Tuning a nanobody against a DUF3806 protein

The target is a DUF3806 domain-containing protein from Burkholderiales, and the sequence here may be just one domain of it. Its binding site combines a helix carrying small and nonpolar side chains, the loop that follows, and strands bearing acidic groups. All structures and binding outcomes here come from computation, not measurement.

Target sequence: MKTIADAVLEARALAAQREWQLPTQTTLDEAQRLLDLVSADWPAPDVQAQANGGVALEWEVGAHGWLTLIVLGQATVEHAAVIAGDEYGLTEPFADVLPGWAQELLQRLHQTEANTAPQTSPKTSAKTHKRKPTLQ

Starting nanobody: QVQLQESGGGSVQAGGSLRLSCVASGSTSSIILMDWYRQAPGKQRELVAGIFSDGSTEYGDFVKGRFTISRDNAKNTVYLQMDSLKPEDTAVYYCAAGAIGRAGLERAYWGHGTQVTVSS

A model of the two together, with the target as the first chain:
């Protein structure tokens, strides 16, 4: 399972040669806080550095779905997911507690019993982050 | 998800040649760039060569024409032909892929590396 430290080492190589942005210390602090919060109740995520300097925590449960939580040092968590065929995407404020939709999607992905019938979070297209224009 | 597996490393005398292979599996259609990096003890990883989906290539300055990157799309395999090897080329060589991942975000995937040792 890739850790935050592993992701930083990999991002450093890409920053030097492929114009990836290194995560800031603020982003790394947010990633660690988020990781600590999810580790209390959920399986360990795979950690991925992003080209824009973000850090993503990722889960996948077979064909049932996947969830990605992304921090970028802006006191927010962005989520993107496909679970049981439904798409999810939203950004929520983040400080010291797991945001409400992040917690809800973790529950749905790991199939904990829900209190109500399926409901919709705002479904949005995933934001696309491309490598810098040198990718042609 | 993309998984990468390197092979072809080993020990060789200076002036010799090796050919590294990197096989990609999983969501390989999302790959837009395949790179070789290397890391010697105590040094940072550095780009050796890269090949883009359009077939264009680039090389690290230290290569100076000694190495050639190539690709076999049918096998999802990228090769690094290394000729005129020097002891300074001793390192762990890593395959890396740039891909468009979940949520349309660019991702990097890395192999576990293969050791290349060049004796004087």
């Amino acid at each position: 399972m890739k850790t935050i430290a592993d992701a930083v080492l990999e991002a450093r190589a890409l920053a030097a040669q492929r114009e990836w942005q290194l995560p800031t210390q603020t982003t790394l602090d947010e990633a660690q806080r988020l990781l600590d919060l999810v580790s209390a109740d959920w399986p360990a995520p795979d950690v991925q550095a992003q080209a824009n300097g973000g850090v993503a925590l990722e889960w996948e449960v077979g064909a049932h779905g996947w969830l990605t939580l992304i921090v970028l040092g802006q006191a927010t968590v962005e989520h993107a997911a496909v679970i049981a065929g439904d798409e999810y995407g939203l950004t929520e404020p983040f400080a010291d507690v797991l945001p409400g939709w992040a917690q809800e999607l973790l529950q749905r992905l790991h199939q904990t019993e829900a209190n109500t019938a399926p409901q919709t979070s705002p479904k949005t297209s995933a934001k696309t982050h491309k490598r810098k224009p040198t990718l042609q | 998800q993309v998984q990468l597996q390197e092979s072809g490393g080993g020990s060789v005398q200076a002036g010799g040649s090796l050919r590294l292979s990197c096989v990609a599996s999983g969501s390989t259609s999302s790959i837009i760039l395949m790179d070789w990096y290397r890391q010697a003890p105590g040094k940072q990883r550095e780009l050796v060569a890269g090949i883009f989906s359009d077939g264009s290539t680039e090389y690290g300055d230290f290569v100076k024409g000694r190495f050639t990157i190539s690709r076999d799309n049918a096998k999802n395999t990228v090769y690094l032909q290394m000729d005129s090897l020097k002891p300074e080329d001793t390192a762990v060589y890593y395959c890396a892929a740039g891909a468009i991942g979940r949520a349309g975000l660019e991702r990097a995937y890395w192999g576990h590396g293969t050791q290349v040792t060049v004796s004087s």

Numbering runs sequentially along each chain, with no antibody scheme. At the start, the binder's D35 and E58 form salt bridges with target R18, while its R102 and R107 pair with target E60 and E58, respectively. Framework residues Y37, R45, L47 and W110 cover the target's helix and loop, and CDR3 also reaches its C-terminal tail. Each step makes one mutation in the binder and is compared with the best design so far.

Q: Binder G104, in CDR3, only grazes target K127 and H129. Would G to V at position 104 be predicted to mature affinity?

A: No, it is predicted to erode affinity, so glycine stays. The variant cannot be placed reliably on the target. Glycine allows backbone angles that branched valine resists, and the loop may need that freedom.

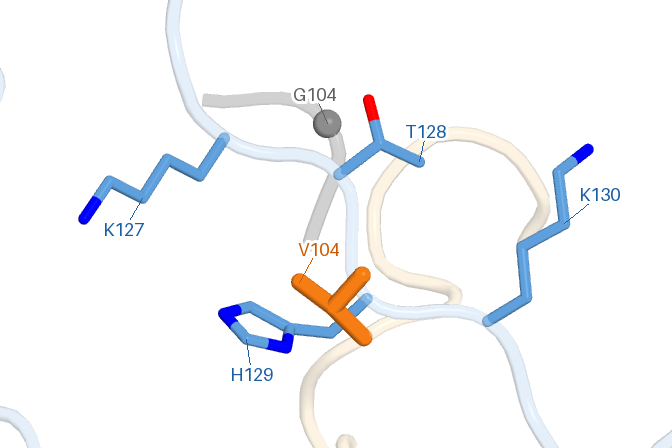
G to V at position 104, overlaid on the earlier pose near target K127 and H129, with the old side chain gray, the new one orange and target residues blue. The close-ups each come from a single predicted structure, whose polar contacts are dashed; the text goes by what most predictions agree on, which may be fewer bonds.

Q: Binder E106, in CDR3, lies against target R131 and forms a salt bridge with it. What does E to V at position 106 do to predicted complex formation?

A: Complex formation is predicted to be strongly disfavored, and the mutation is dropped. No dependable binding arrangement emerges. Valine is short and uncharged, so it probably offers nothing to replace the pairing with arginine.

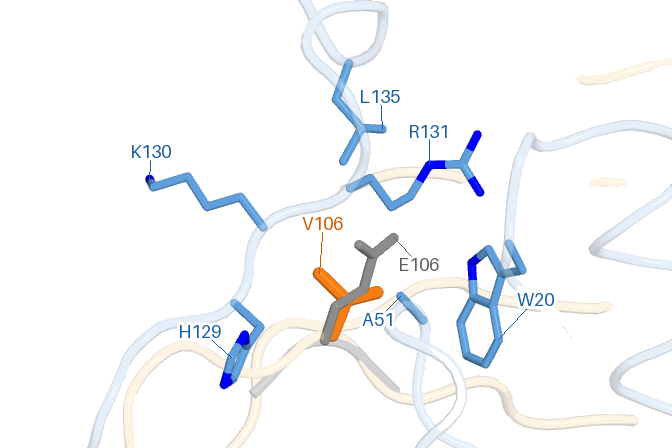
E to V at position 106, overlaid on the earlier pose near target W20, H129 and R131.

Q: Binder G104 still just brushes target K127 and H129. With G to P at position 104, is the variant expected to bind worse?

A: Yes, it is expected to bind worse, and glycine remains. The variant's placement is uncertain. Proline locks the backbone, which fits the idea that this loop needs flexibility.

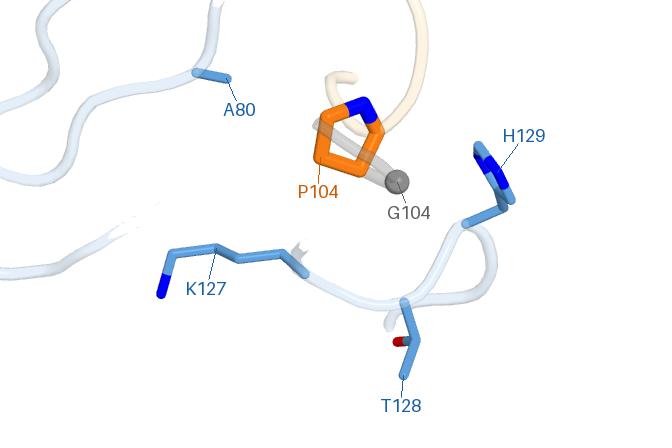
G to P at position 104, with target A80, K127 and H129.

Q: Binder D35, by CDR1, makes a salt bridge with target R18. In short, what is the expected effect of D to N at position 35?

A: It is expected to diminish binding greatly, so aspartate stays. The modelled complex is no longer trustworthy. Asparagine has nearly the same shape but no charge, which points to the charge as what R18 needs.

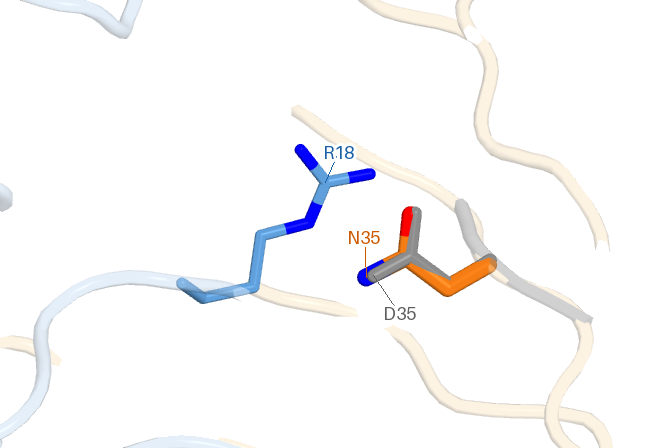
D to N at position 35, overlaid on the earlier pose beside target R18.

Q: Binder E106 has its salt bridge to target R131. Would E to F at position 106 count as affinity maturation in the prediction?

A: No, predicted affinity erodes sharply, and glutamate is kept. The binder finds no clear position. An aromatic ring can stack against arginine, but here that apparently cannot stand in for an acidic group.

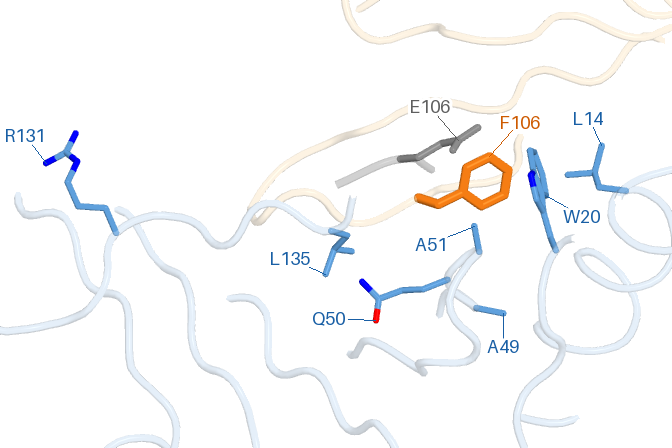
E to F at position 106, with target W20, R131 and L135.

Q: Binder D54, in CDR2, has no consistent contact with the target. Can you predict how D to T at position 54 affects complex formation?

A: Complex formation is predicted to be heavily disfavored, and the mutation is discarded. No reliable complex appears, and the contacts do not explain why. Aspartate often stabilizes tight turns, so it may help shape CDR2.

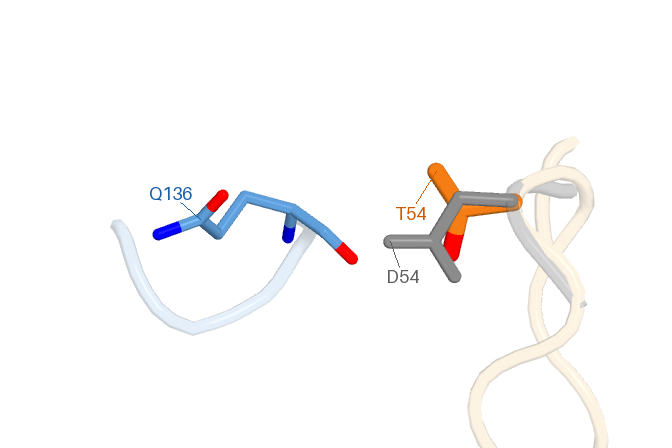
D to T at position 54, overlaid on the earlier pose near target Q136.

Q: Binder R107, in CDR3, forms a salt bridge with target E58. Is the variant with R to I at position 107 predicted to bind worse?

A: Yes, it is predicted to bind far worse, so arginine stays. Where the variant sits is unresolved. Isoleucine lacks both the reach and the positive charge, and would likely leave the target's acid without a partner.

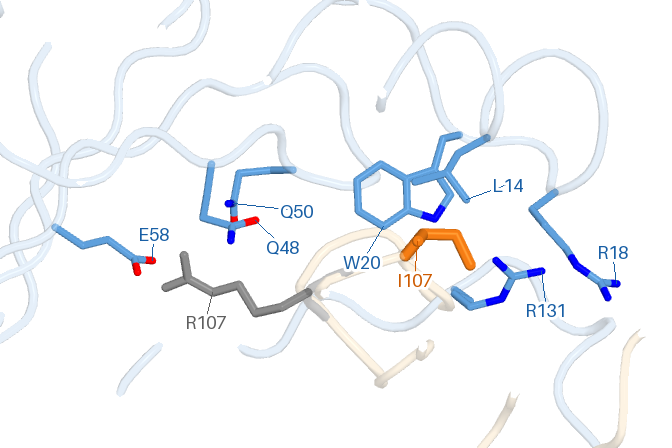
R to I at position 107, overlaid on the earlier pose near target W20, Q48 and E58.

Q: Binder R107 remains paired with target E58. Briefly, what effect on binding is expected from R to P at position 107?

A: It is expected to diminish binding severely and is not kept. Again there is no dependable placement. Proline may distort the loop, but since isoleucine fares similarly, losing the salt bridge is the simpler explanation.

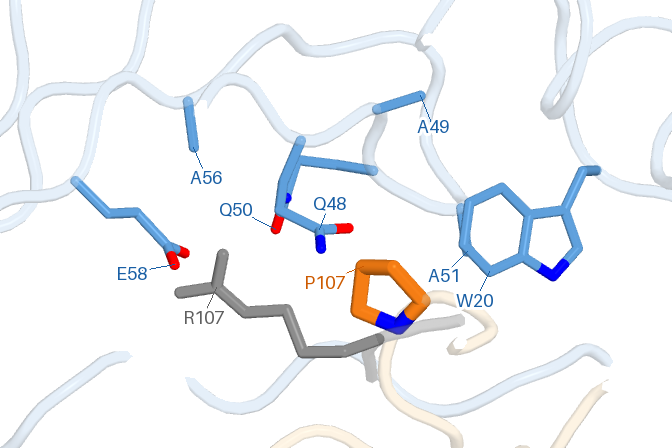
R to P at position 107, overlaid on the earlier pose near target W20, Q50 and E58.

Q: Binder D35 pairs with target R18. Would D to Q at position 35 be a predicted gain in affinity?

A: No, predicted affinity erodes, though less than with asparagine, and aspartate remains. The arrangement of the complex is in doubt. Both amides can form hydrogen bonds, yet neither seems able to replace the negative charge.

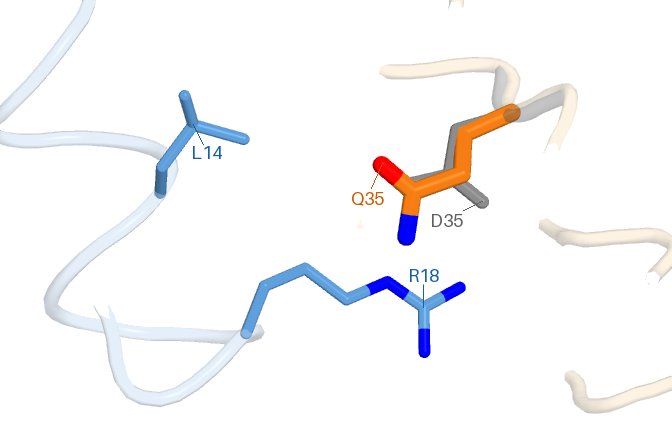
D to Q at position 35, overlaid on the earlier pose near target L14 and R18.

Q: Binder E106 pairs with target R131. What is the predicted outcome of E to Q at position 106 for complex formation?

A: Complex formation is predicted to be disfavored, so glutamate stays. This variant also lacks a reliable placement. The loss is milder than with valine or phenylalanine, suggesting that a polar side chain of the same length helps, while charge still matters.

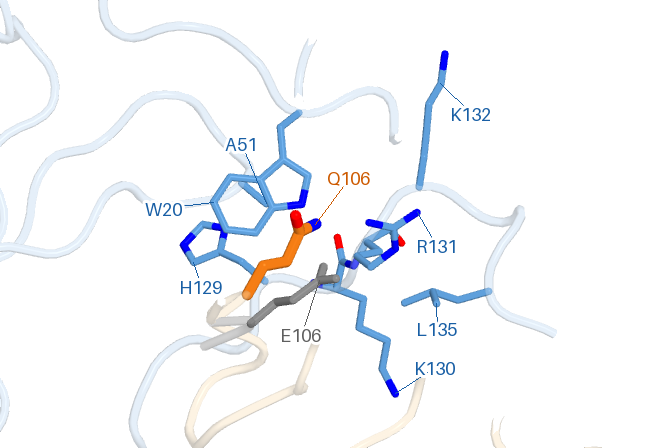
E to Q at position 106, overlaid on the earlier pose near target W20, R131 and K132.

Q: Binder F52, in CDR2, makes only glancing contact with target R18. With F to V at position 52, is binding expected to get worse?

A: Yes, worse binding is expected, and phenylalanine is retained. The variant does not settle convincingly on the target. So light a contact hardly explains this, though the ring may support neighboring binder residues.

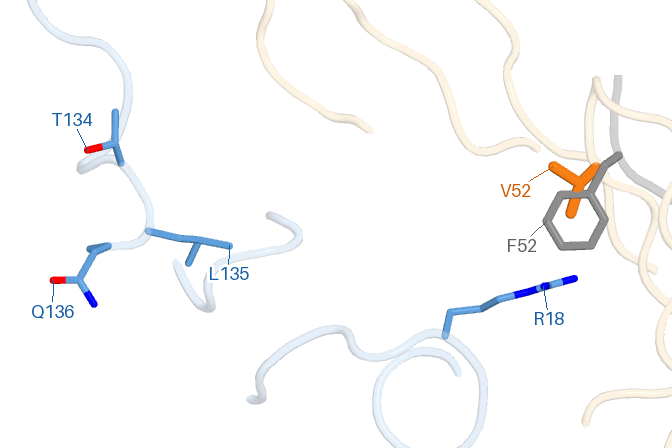
F to V at position 52, with target R18, L135 and Q136.

Q: Binder A108, in CDR3, rests against target W20. What should we expect from A to Y at position 108?

A: It is expected to enhance binding, and this variant becomes the best design so far. Y108 lies against target L14 as well as W20, and a backbone hydrogen bond links it to target K2. The large ring probably covers nonpolar surface that alanine cannot reach.

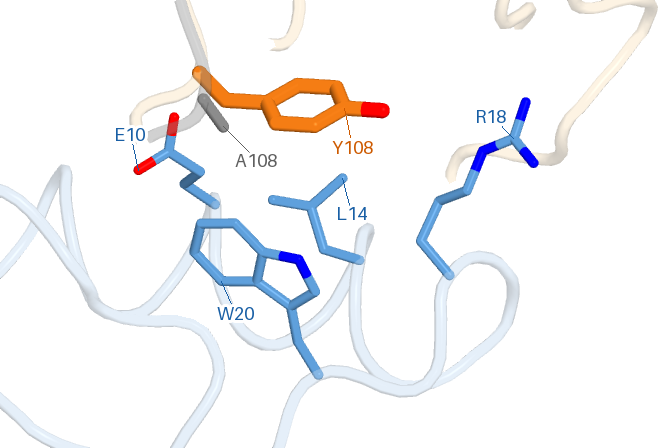
A to Y at position 108, with target L14, R18 and W20.

Q: The binder's E58, in CDR2, makes a salt bridge with target R18. In the design carrying Y108, would E to D at position 58 be predicted to mature affinity?

A: Yes, it is predicted to mature affinity and is carried forward. D58 keeps the salt bridge to R18, so the contacts alone do not explain the gain. The shorter side chain may hold the same charge in place with less flexibility to lose.

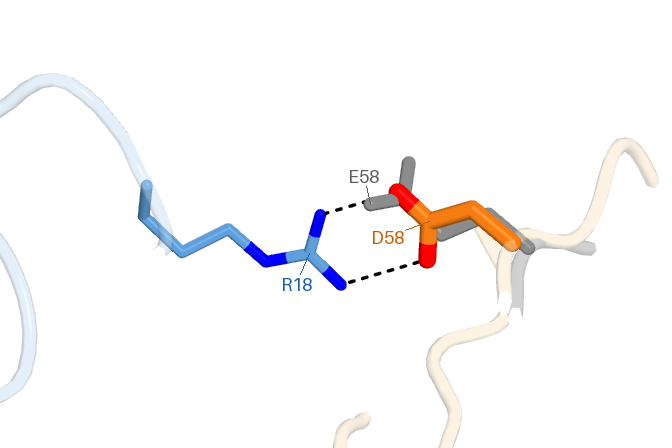
E to D at binder position 58, with target R18.

Q: Binder L33, in CDR1, leans on target R18. With Y108 and D58 in place, how does L to I at position 33 affect predicted complex formation?

A: Complex formation is predicted to be favored, and the mutation joins the other two. I33 still touches R18, while binder L105 loses a contact it had by this point with target I70. The contacts give no clear reason for the gain, but isoleucine's branching may fit the arginine better or steady the local backbone.

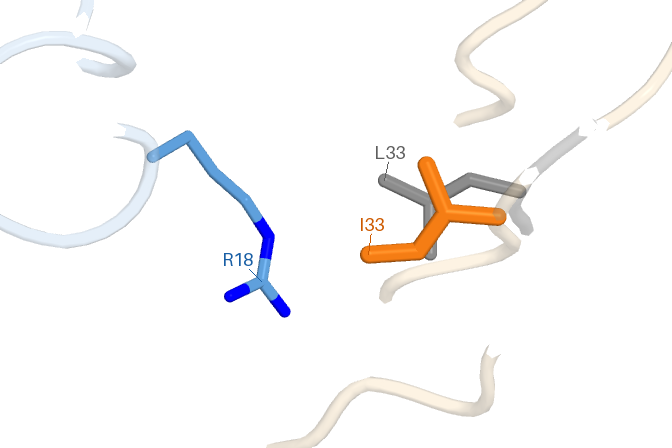
L to I at position 33, with target R18.

Q: In the design carrying I33, D58 and Y108, binder G104 has no persistent target contact. Is G to P at position 104 predicted to bind worse in this setting?

A: Yes, it is predicted to bind far worse, so glycine stays. Proline makes no lasting contact either, but the binder shifts on the target and its E106 loses the contact it now has with target W20. As before, restricting the loop's backbone is the likely cost.

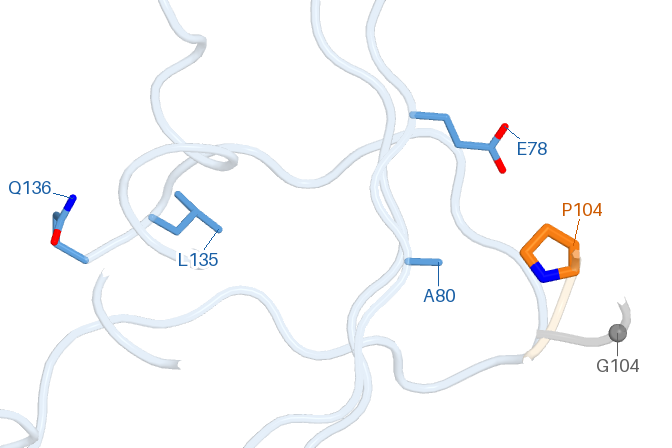
G to P at position 104, with target E78, A80 and L135.

The best design overall combines L to I at position 33, E to D at position 58 and A to Y at position 108. It is predicted to bind far better than the start, although its modelled interface is only moderately certain.

Final nanobody: QVQLQESGGGSVQAGGSLRLSCVASGSTSSIIIMDWYRQAPGKQRELVAGIFSDGSTDYGDFVKGRFTISRDNAKNTVYLQMDSLKPEDTAVYYCAAGAIGRAGLERYYWGHGTQVTVSS

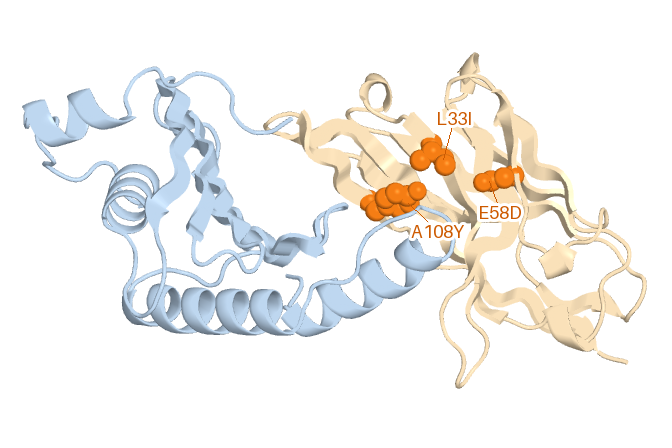
The whole final complex, with the target pale blue, the binder pale orange and the side chains that differ from the start as orange spheres.

The predictions favor a binder that surrounds target R18 with acids, D35 and D58, and with nonpolar side chains, I33 and L47. They favor a large aromatic at binder position 108 against target L14 and W20, alongside framework Y37, R45 and W110 on the helix, where W110 hydrogen-bonds to target E10. Binder R107 and R102 supply positive partners for target E58 and E60, though only R107 is tested. Glutamate is preferred at binder position 106, but its final partner is target W20 rather than R131, so the salt bridge explanation may apply only to the starting design.

The predictions argue against removing the charge at binder positions 35, 106 or 107, and against restricting G104. They also favor keeping binder F52 and D54, since a residue that makes little or no contact with the target can still matter.